# Mutating a minibinder against a PTS sugar transporter subunit IIA

The target is PTS sugar transporter subunit IIA from Enterocloster aldenensis: MLGIIATGHGNFATGMVSAVNLLAGGNPCVIPVDFEGTESEETLQRHLREAVDQLADCSSILFLTDILGGSPFKNAAVIKSAMENCSVLYGINLAMLVECVMRAQFPEQYEGNGWEESVRDILKSGMEMAGVF

The starting design is an 87-residue minibinder: GLSPEDQALVEELIKRIRPGSRNAPRRWTNYLEAAMAVNFDVTQAQVDAARDAPIDSDDNLLAAVAALPPEVRAGLREVARMLKKMD

Predicted complex (target, then binder):
């Protein structure tokens, strides 16, 4: 089962999860972790570790991060370095999060896909939904 | 000789990678990629060049770290610092 940790600056994570809950329904395997402006990096690290522990029963974990090079991204990448079944996306949009929730809710529809292919498809799906009208 | 800072890095990496173990090459690759994530001066080419270094012993890991560009070693030091805080 796919576990999802959305993380970013300010209310990015809770805002994105609030939006996806409206669009696709709630999912207990989606955990937001905000990095508030007054919080230390140590507090962020603790919250990210707690989120990983809450998803211990998930077969894989995907971090969705706001911006390349920010503290949420850097800490997710470091956590990934110590794990076997983890990937990190950065510069995500709501469409990517919706795709993640759909995959977590309907895992049998995505059976047979490799992990690398699944992560790439999520990225592609979200990028196809971004543009200039 | 490595600096005291880089000697401490090697000691930490020995603990986490466990040179000679079945998964050591994959762990080495994972740490190089994390170094690139935390240090924008590290390039994919530098990670690719370092990935295949022999790490089947503590001495080989030390040699692999010593051969890295300074920016890759700096990235690895930051990764180690961040992981130690999470422990």
């Amino acid at each position: 089962m796919l576990g999802i940790i959305a993380t970013g600056h300010g209310n990015f994570a809770t805002g994105m999860v609030s939006a996806v809950n409206l669009l696709a329904g709630g999912n207990p395997c989606v955990i937001p972790v905000d990095f508030e402006g007054t919080e230390s990096e140590e507090t962020l690290q603790r919250h990210l570790r707690e989120a990983v522990d809450q998803l211990a029963d998930c077969s894989s974990i995907l971090f969705l991060t706001d911006i390349l090079g920010g503290s949420p991204f850097k800490n997710a990448a470091v956590i990934k370095s110590a794990m076997e079944n983890c990937s990190v996306l950065y510069g995500i949009n709501l469409a990517m999060l919706v795709e993640c929730v759909m995959r977590a809710q309907f895992p049998e529809q995505y059976e047979g896909n490799g992990w690398e292919e699944s992560v790439r498809d999520i990225l592609k799906s979200g990028m196809e939904m971004a543009g200039v009208f | 000789g490595l600096s005291p800072e880089d000697q401490a890095l090697v000691e930490e990496l020995i603990k986490r990678i466990r040179p000679g173990s079945r998964n050591a090459p994959r762990r080495w690759t994972n740490y190089l990629e994390a170094a690139m994530a935390v240090n924008f001066d590290v390039t994919q080419a530098q990670v690719d060049a370092a990935r295949d270094a022999p790490i089947d012993s503590d001495d080989n890991l030390l040699a692999a770290v010593a051969a890295l560009p300074p920016e890759v070693r700096a990235g690895l030091r930051e990764v180690a610092r961040m992981l130690k805080k999470m422990d």

The site is mostly helical. Target residues Phe73 to Glu84 mix hydrophobic side chains with polar and charged ones, and Glu41, Glu42, Gln45 and Arg49 lie alongside. The binder meets this surface chiefly with helices 2 and 5.

All structures and outcomes here are computed predictions, and none has been measured in an experiment. Each mutant is made from, and compared with, the best design so far, called the baseline.

## Helix 5 near target Asn75 and Val78

Q: Binder Met86, in helix 5, rests against target Gln45, Asn75 and Ile79. What does p.Met86Gln do?

A: It is predicted to be deleterious, and the mutant has no reliable placement on the target. Glutamine has a similar reach but ends in a polar amide, so the loss probably reflects poorer hydrophobic packing near target Ile79.

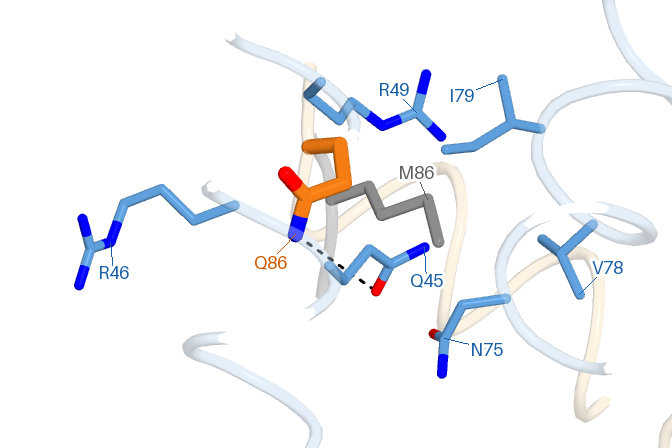
Binder p.Met86Gln, with the old side chain in gray, the new one in orange, and target residues including Gln45, Asn75 and Ile79 in blue. Throughout, dashed lines are the polar contacts of just the one model drawn; the text goes by what most predictions agree on, which may be fewer bonds.

Q: Binder Arg81, also in helix 5, has no lasting target contact, whereas Met86 has the partners just described. How does p.Arg81Glu + p.Met86Glu fare?

A: This mutant is far less likely to bind, by the model, and its position is uncertain. Burying a carboxylate near target Ile79 could be costly, though the charge reversal at binder position 81 may contribute.

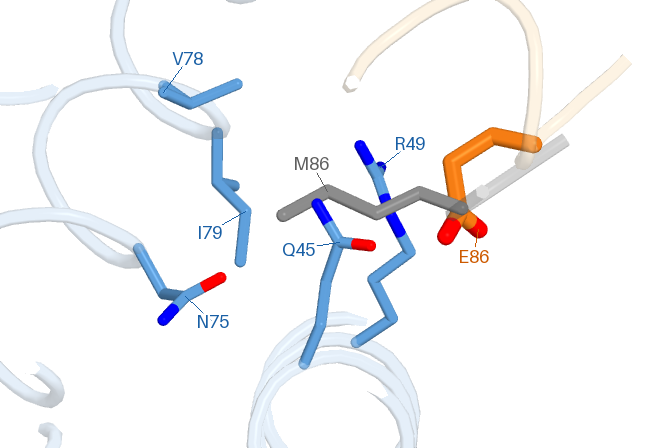
Binder p.Met86Glu among target Gln45, Arg49, Asn75, Val78 and Ile79.

Q: Binder Leu83, in helix 5, lies against target Val78. What follows from p.Leu83Thr?

A: The change is predicted to be damaging, and no dependable complex emerges. Threonine is shorter, partly polar and less suited to helices, so it may cover the valine poorly.

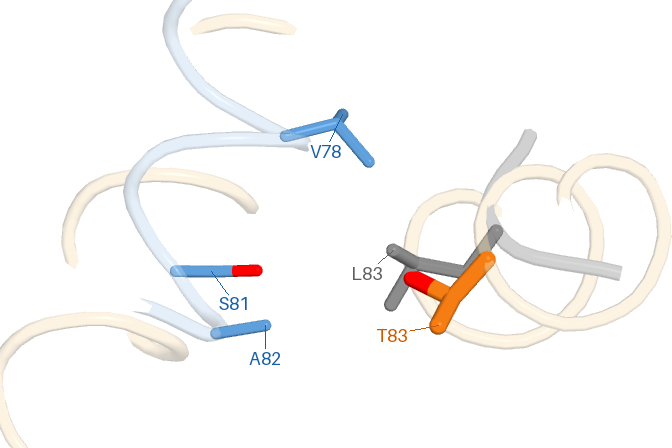
Binder p.Leu83Thr beside target Val78, Ser81 and Ala82.

## Helices 2 and 5 along the target surface

Q: Binder Ala34, in helix 2, only grazes target Ala77 and Ser81. What happens with p.Ala34Val?

A: It is predicted to be strongly deleterious, leaving the binding geometry unresolved. A light contact need not mean spare room: valine's branch may crowd the target helix or strain the binder's own.

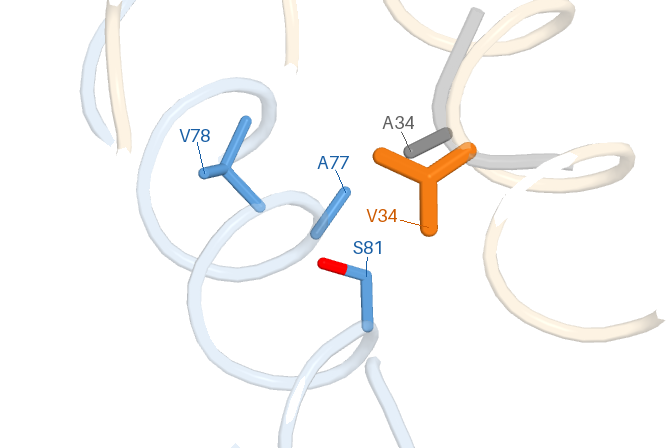
Binder p.Ala34Val facing target Ala77, Val78 and Ser81.

Q: Binder Met82, in helix 5, contacts target Asn75 and Val78. What is the effect of p.Met82Gln?

A: It is predicted to be roughly neutral and is not kept. Gln82 still meets target Val78 but no longer packs against Asn75, and binder Val79 loses its contact with Val78. Position 82 seems less demanding than position 86, where the same swap is predicted to be damaging.

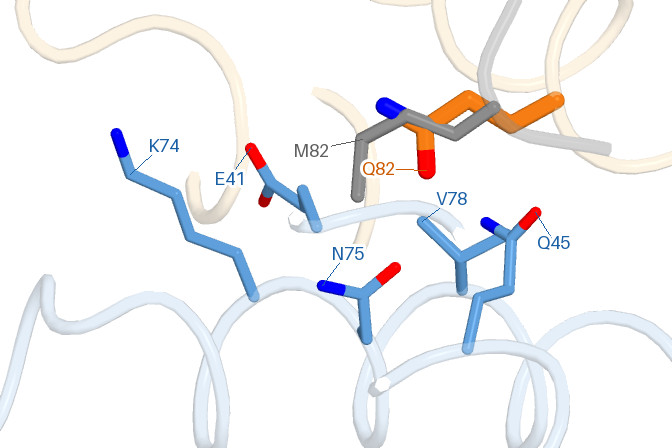
Binder p.Met82Gln with target Glu41, Gln45, Lys74, Asn75 and Val78.

Q: Binder Arg26, in helix 2, forms a salt bridge with target Glu84, while Leu83 touches target Val78. What about p.Arg26Ile + p.Leu83Met?

A: The pair is predicted to be tolerated, without a clear gain, so the baseline stays. Ile26 finds no consistent partner, while Met83 keeps the Val78 contact. Methionine plausibly substitutes for leucine's hydrophobic surface, and the salt bridge appears dispensable in this combination.

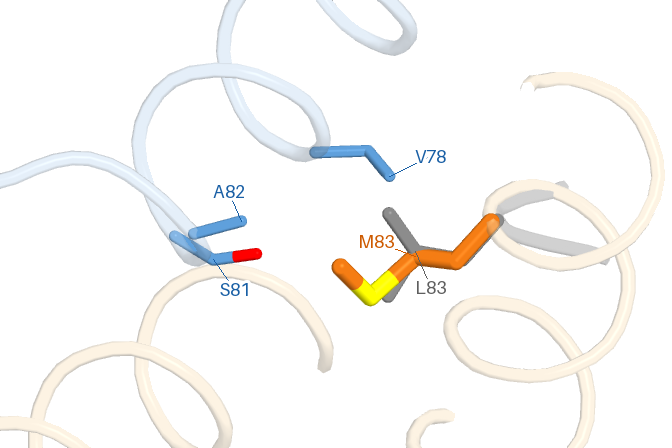
Binder p.Leu83Met next to target Val78, Ser81 and Ala82.

Q: Binder Lys85, in helix 5, brushes target Gln45. How does p.Lys85Leu compare?

A: By the model, binding becomes much less likely, and the binder cannot be placed with confidence. So faint a contact does not explain this, though the position may be exposed and prefer a polar side chain.

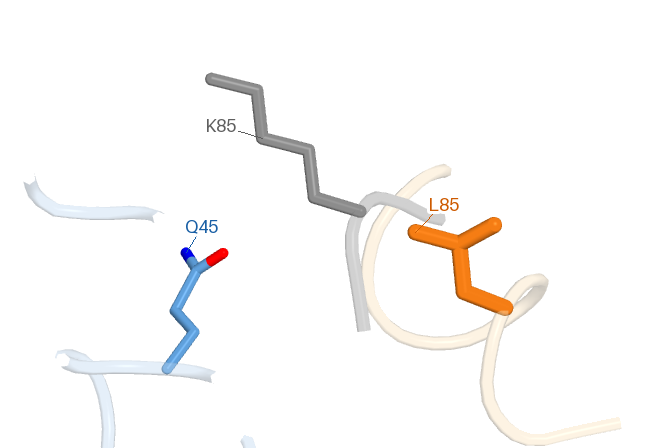
Binder p.Lys85Leu, laid onto the baseline's pose, near target Gln45.

Q: Binder Tyr31, in helix 2, leans on target Ser81. What does p.Tyr31Pro bring?

A: It is predicted to be severely damaging, with no trustworthy pose. Proline removes both the aromatic ring and a backbone hydrogen-bond donor, so it probably sacrifices packing and disturbs the helix.

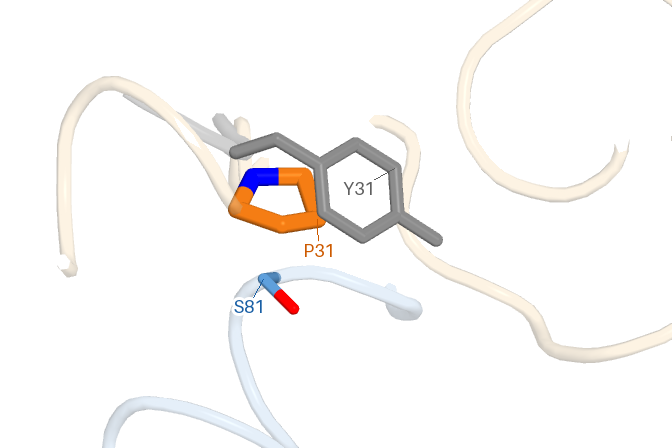
Binder p.Tyr31Pro, overlaid on the baseline's pose, beside target Ser81.

Q: Binder Ala34 sits just within reach of target Ala77 and Ser81. What does p.Ala34Ser do?

A: The mutation is predicted to be deleterious, and the new contacts cannot be assigned. Since serine is small, bulk is probably not the only issue here; alanine's nonpolar character and preference for helices may also count.

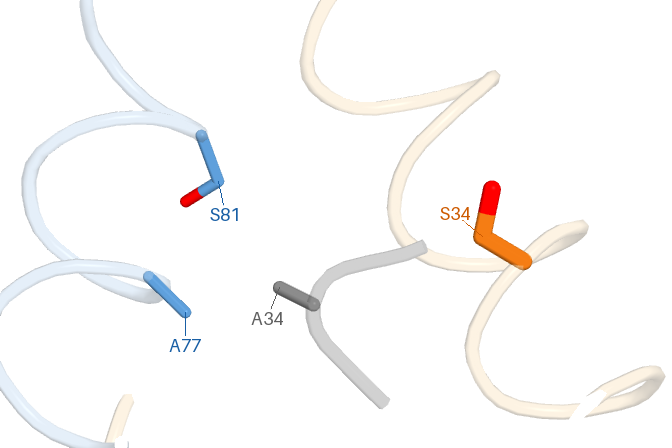
Binder p.Ala34Ser, placed on the baseline's pose, with target Ala77 and Ser81.

Q: Binder Asn30, in helix 2, touches target Ser81, and Met86 meets target Gln45, Asn75 and Ile79. What comes of p.Asn30Val + p.Met86Ser?

A: Together they are predicted to be highly deleterious, and the arrangement of the complex is unclear. Losing methionine's long hydrophobic side chain would fit the other results at position 86, but Val30 may share the blame.

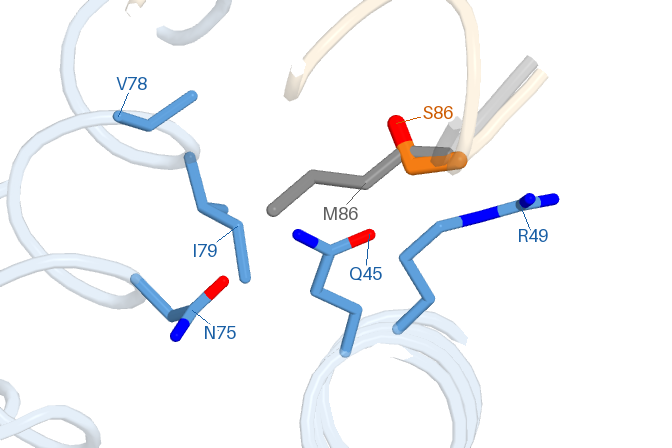
Binder p.Met86Ser amid target Gln45, Arg49, Asn75, Val78 and Ile79.

Q: Binder Phe40, in a loop, lies on target Gly69, and Lys85 skims target Gln45. How does p.Phe40Arg + p.Lys85Glu fare?

A: The pair is predicted to be beneficial and becomes the baseline. Arg40 has no persistent target contact, and Glu85 still only skims Gln45, so these contacts do not explain the gain. Neither mutation can be credited alone.

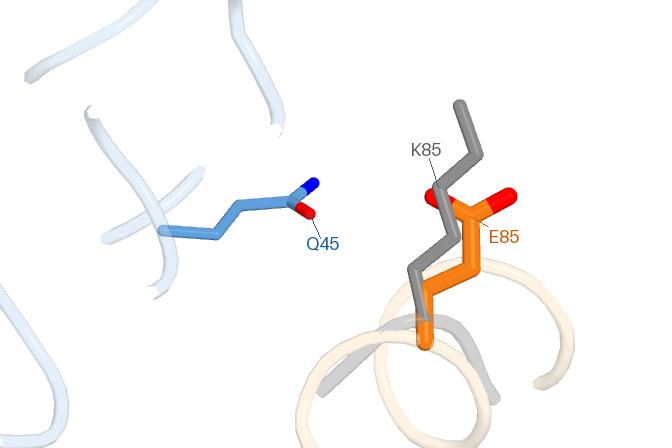
Binder p.Lys85Glu near target Gln45.

## The target helix from Phe73 to Ser81

Q: Binder Val79, in helix 5, sits against target Val78. What happens with p.Val79Tyr?

A: The mutant is much less likely to bind, by the model, and lacks a well-defined pose. Tyrosine's ring is probably too large for the space between the helices.

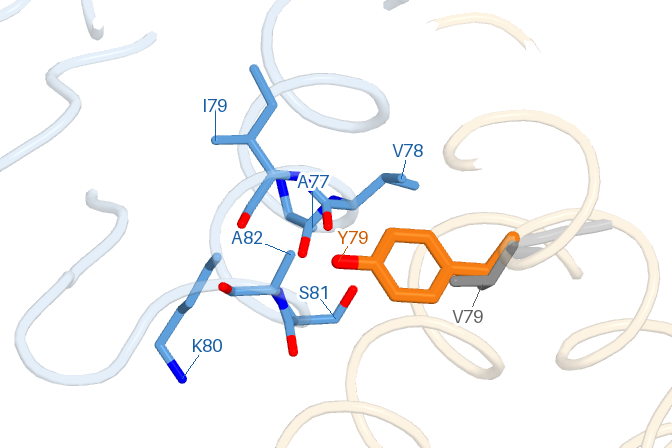
Binder p.Val79Tyr, laid onto the baseline's pose, against target Ala77 through Ala82.

Q: In the current baseline, binder Ala34 lightly touches target Ala77, Val78 and Ser81. What about p.Ala34Pro?

A: It is predicted to be damaging. Pro34 packs against target Val78 and Ser81, and binder Val38 reaches target Lys74. Binder Met86 adds contact with target Val78 and a backbone hydrogen bond to target Arg49. However, binder Arg27 loses its salt bridge with target Glu84, and binder Asn30 loses both a hydrogen bond to target Lys80 and contact with Ser81. Proline may distort helix 2, costing more than the added packing returns.

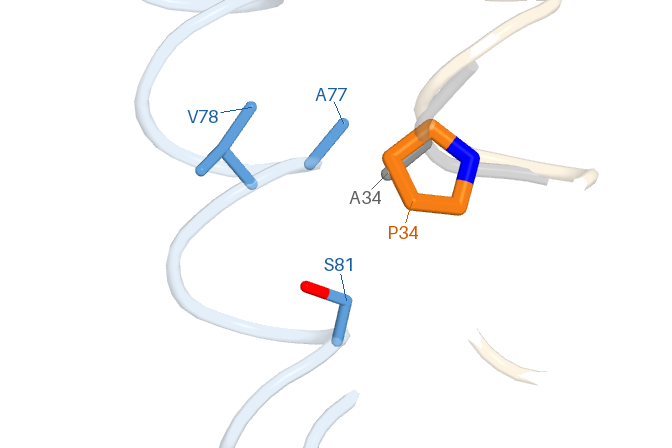
Binder p.Ala34Pro opposite target Ala77, Val78 and Ser81.

Q: In helix 2, binder Arg27 pairs with target Glu84, and Ala37 rests on target Phe73. What follows from p.Arg27His + p.Ala37Ile?

A: The combination is predicted to be strongly damaging, and no convincing placement is found. Histidine, shorter and mostly uncharged, is unlikely to sustain the salt bridge, while isoleucine may crowd Phe73. Their effects cannot be separated.

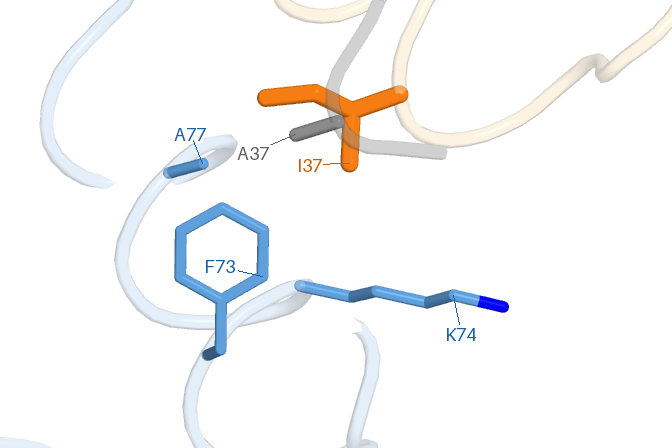
Binder p.Ala37Ile by target Phe73, Lys74 and Ala77.

Q: Binder Ala37 offers its methyl group to target Phe73. What is the effect of p.Ala37Gly?

A: The model makes this mutant less likely to bind. Gly37 only grazes target Phe73 and Lys74, although binder Val38 gains packing against Lys74. The methyl probably serves both to cover the aromatic ring and to steady the helix.

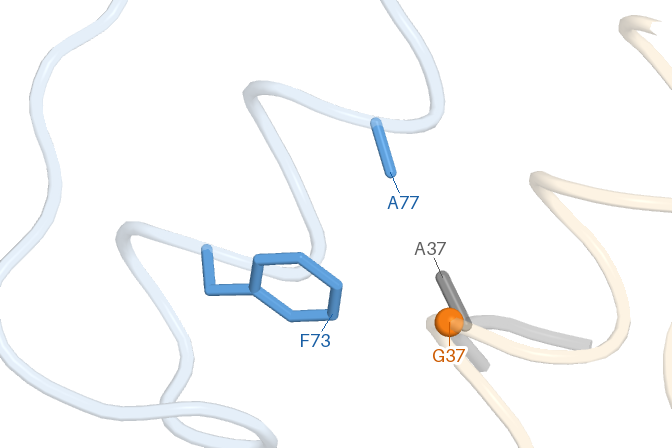
Binder p.Ala37Gly with target Phe73 and Ala77.

## The binder's C terminus and the surface near target Ser81

Q: Binder Asp87, in the loop that ends the chain, has no regular target partner. What does p.Asp87Glu do?

A: It is predicted to be advantageous and joins the baseline. Glu87 also lacks a steady partner, but binder Leu83 gains contact with target Ala82, while binder Met82 stops packing against target Asn75. With the charge unchanged, the benefit may be indirect, through a small adjustment of helix 5.

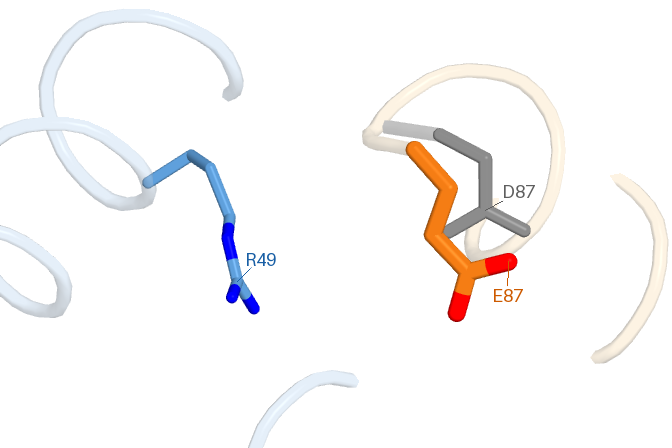
Binder p.Asp87Glu shown with target Arg49.

Q: Binder Tyr31 lies against target Ser81. How does p.Tyr31Trp compare?

A: This mutant is more likely to bind, by the model, and is adopted. Trp31 keeps the packing and adds a hydrogen bond to the backbone of target Ser81, while binder Asn30 loses its Ser81 contact. The indole probably suits this spot by combining a broad ring with an NH that can reach a backbone carbonyl.

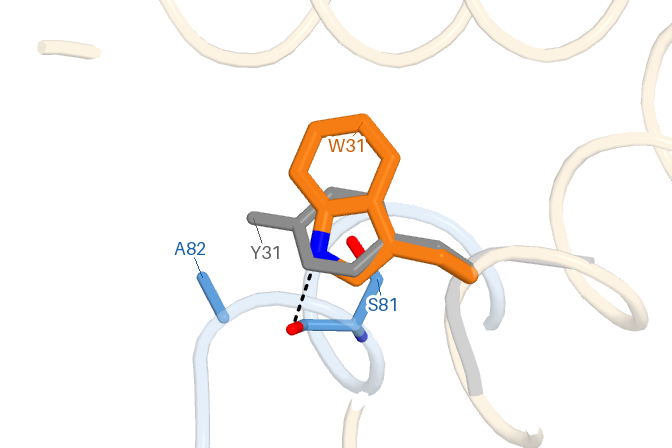
Binder p.Tyr31Trp alongside target Ser81 and Ala82.

## The whole interface

The best design carries p.Tyr31Trp + p.Phe40Arg + p.Lys85Glu + p.Asp87Glu and is far more likely to bind than the starting design, by the model. Its interface is predicted with confidence.

Its sequence is: GLSPEDQALVEELIKRIRPGSRNAPRRWTNWLEAAMAVNRDVTQAQVDAARDAPIDSDDNLLAAVAALPPEVRAGLREVARMLKEME

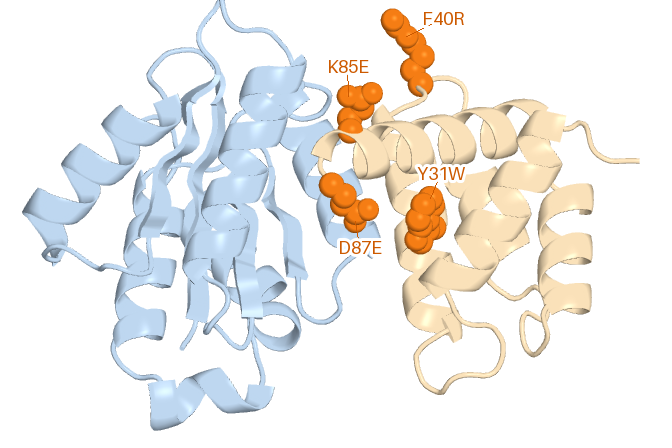
The final complex, with the target in pale blue, the binder in pale orange, and side chains that differ from the start as orange spheres.

On binder helix 5, the predictions favor a hydrophobic face around target Val78: compact Val79, leucine or perhaps methionine at 83, and Met86 reaching target Gln45, Asn75, Val78 and Ile79. Binder Met82 belongs to this face but can give way to glutamine.

On helix 2, they favor Trp31 for packing and hydrogen bonding at target Ser81, with alanines at 34 and 37 where the helices approach. Complementary charges complete the face: binder Arg26 and Arg27 pair with target Glu84, and binder Glu33 with target Lys80, although Arg26 appears replaceable.

At the binder's margins, they favor Glu87 and the combination of Arg40 with Glu85, for reasons that remain unclear; Glu85 even sits near the like charge of target Glu42.

The predictions argue against polar replacements at binder positions 83 and 86, a bulky ring at 79, leucine at 85, proline at 31 or 34, and moving away from alanine at 34 or 37.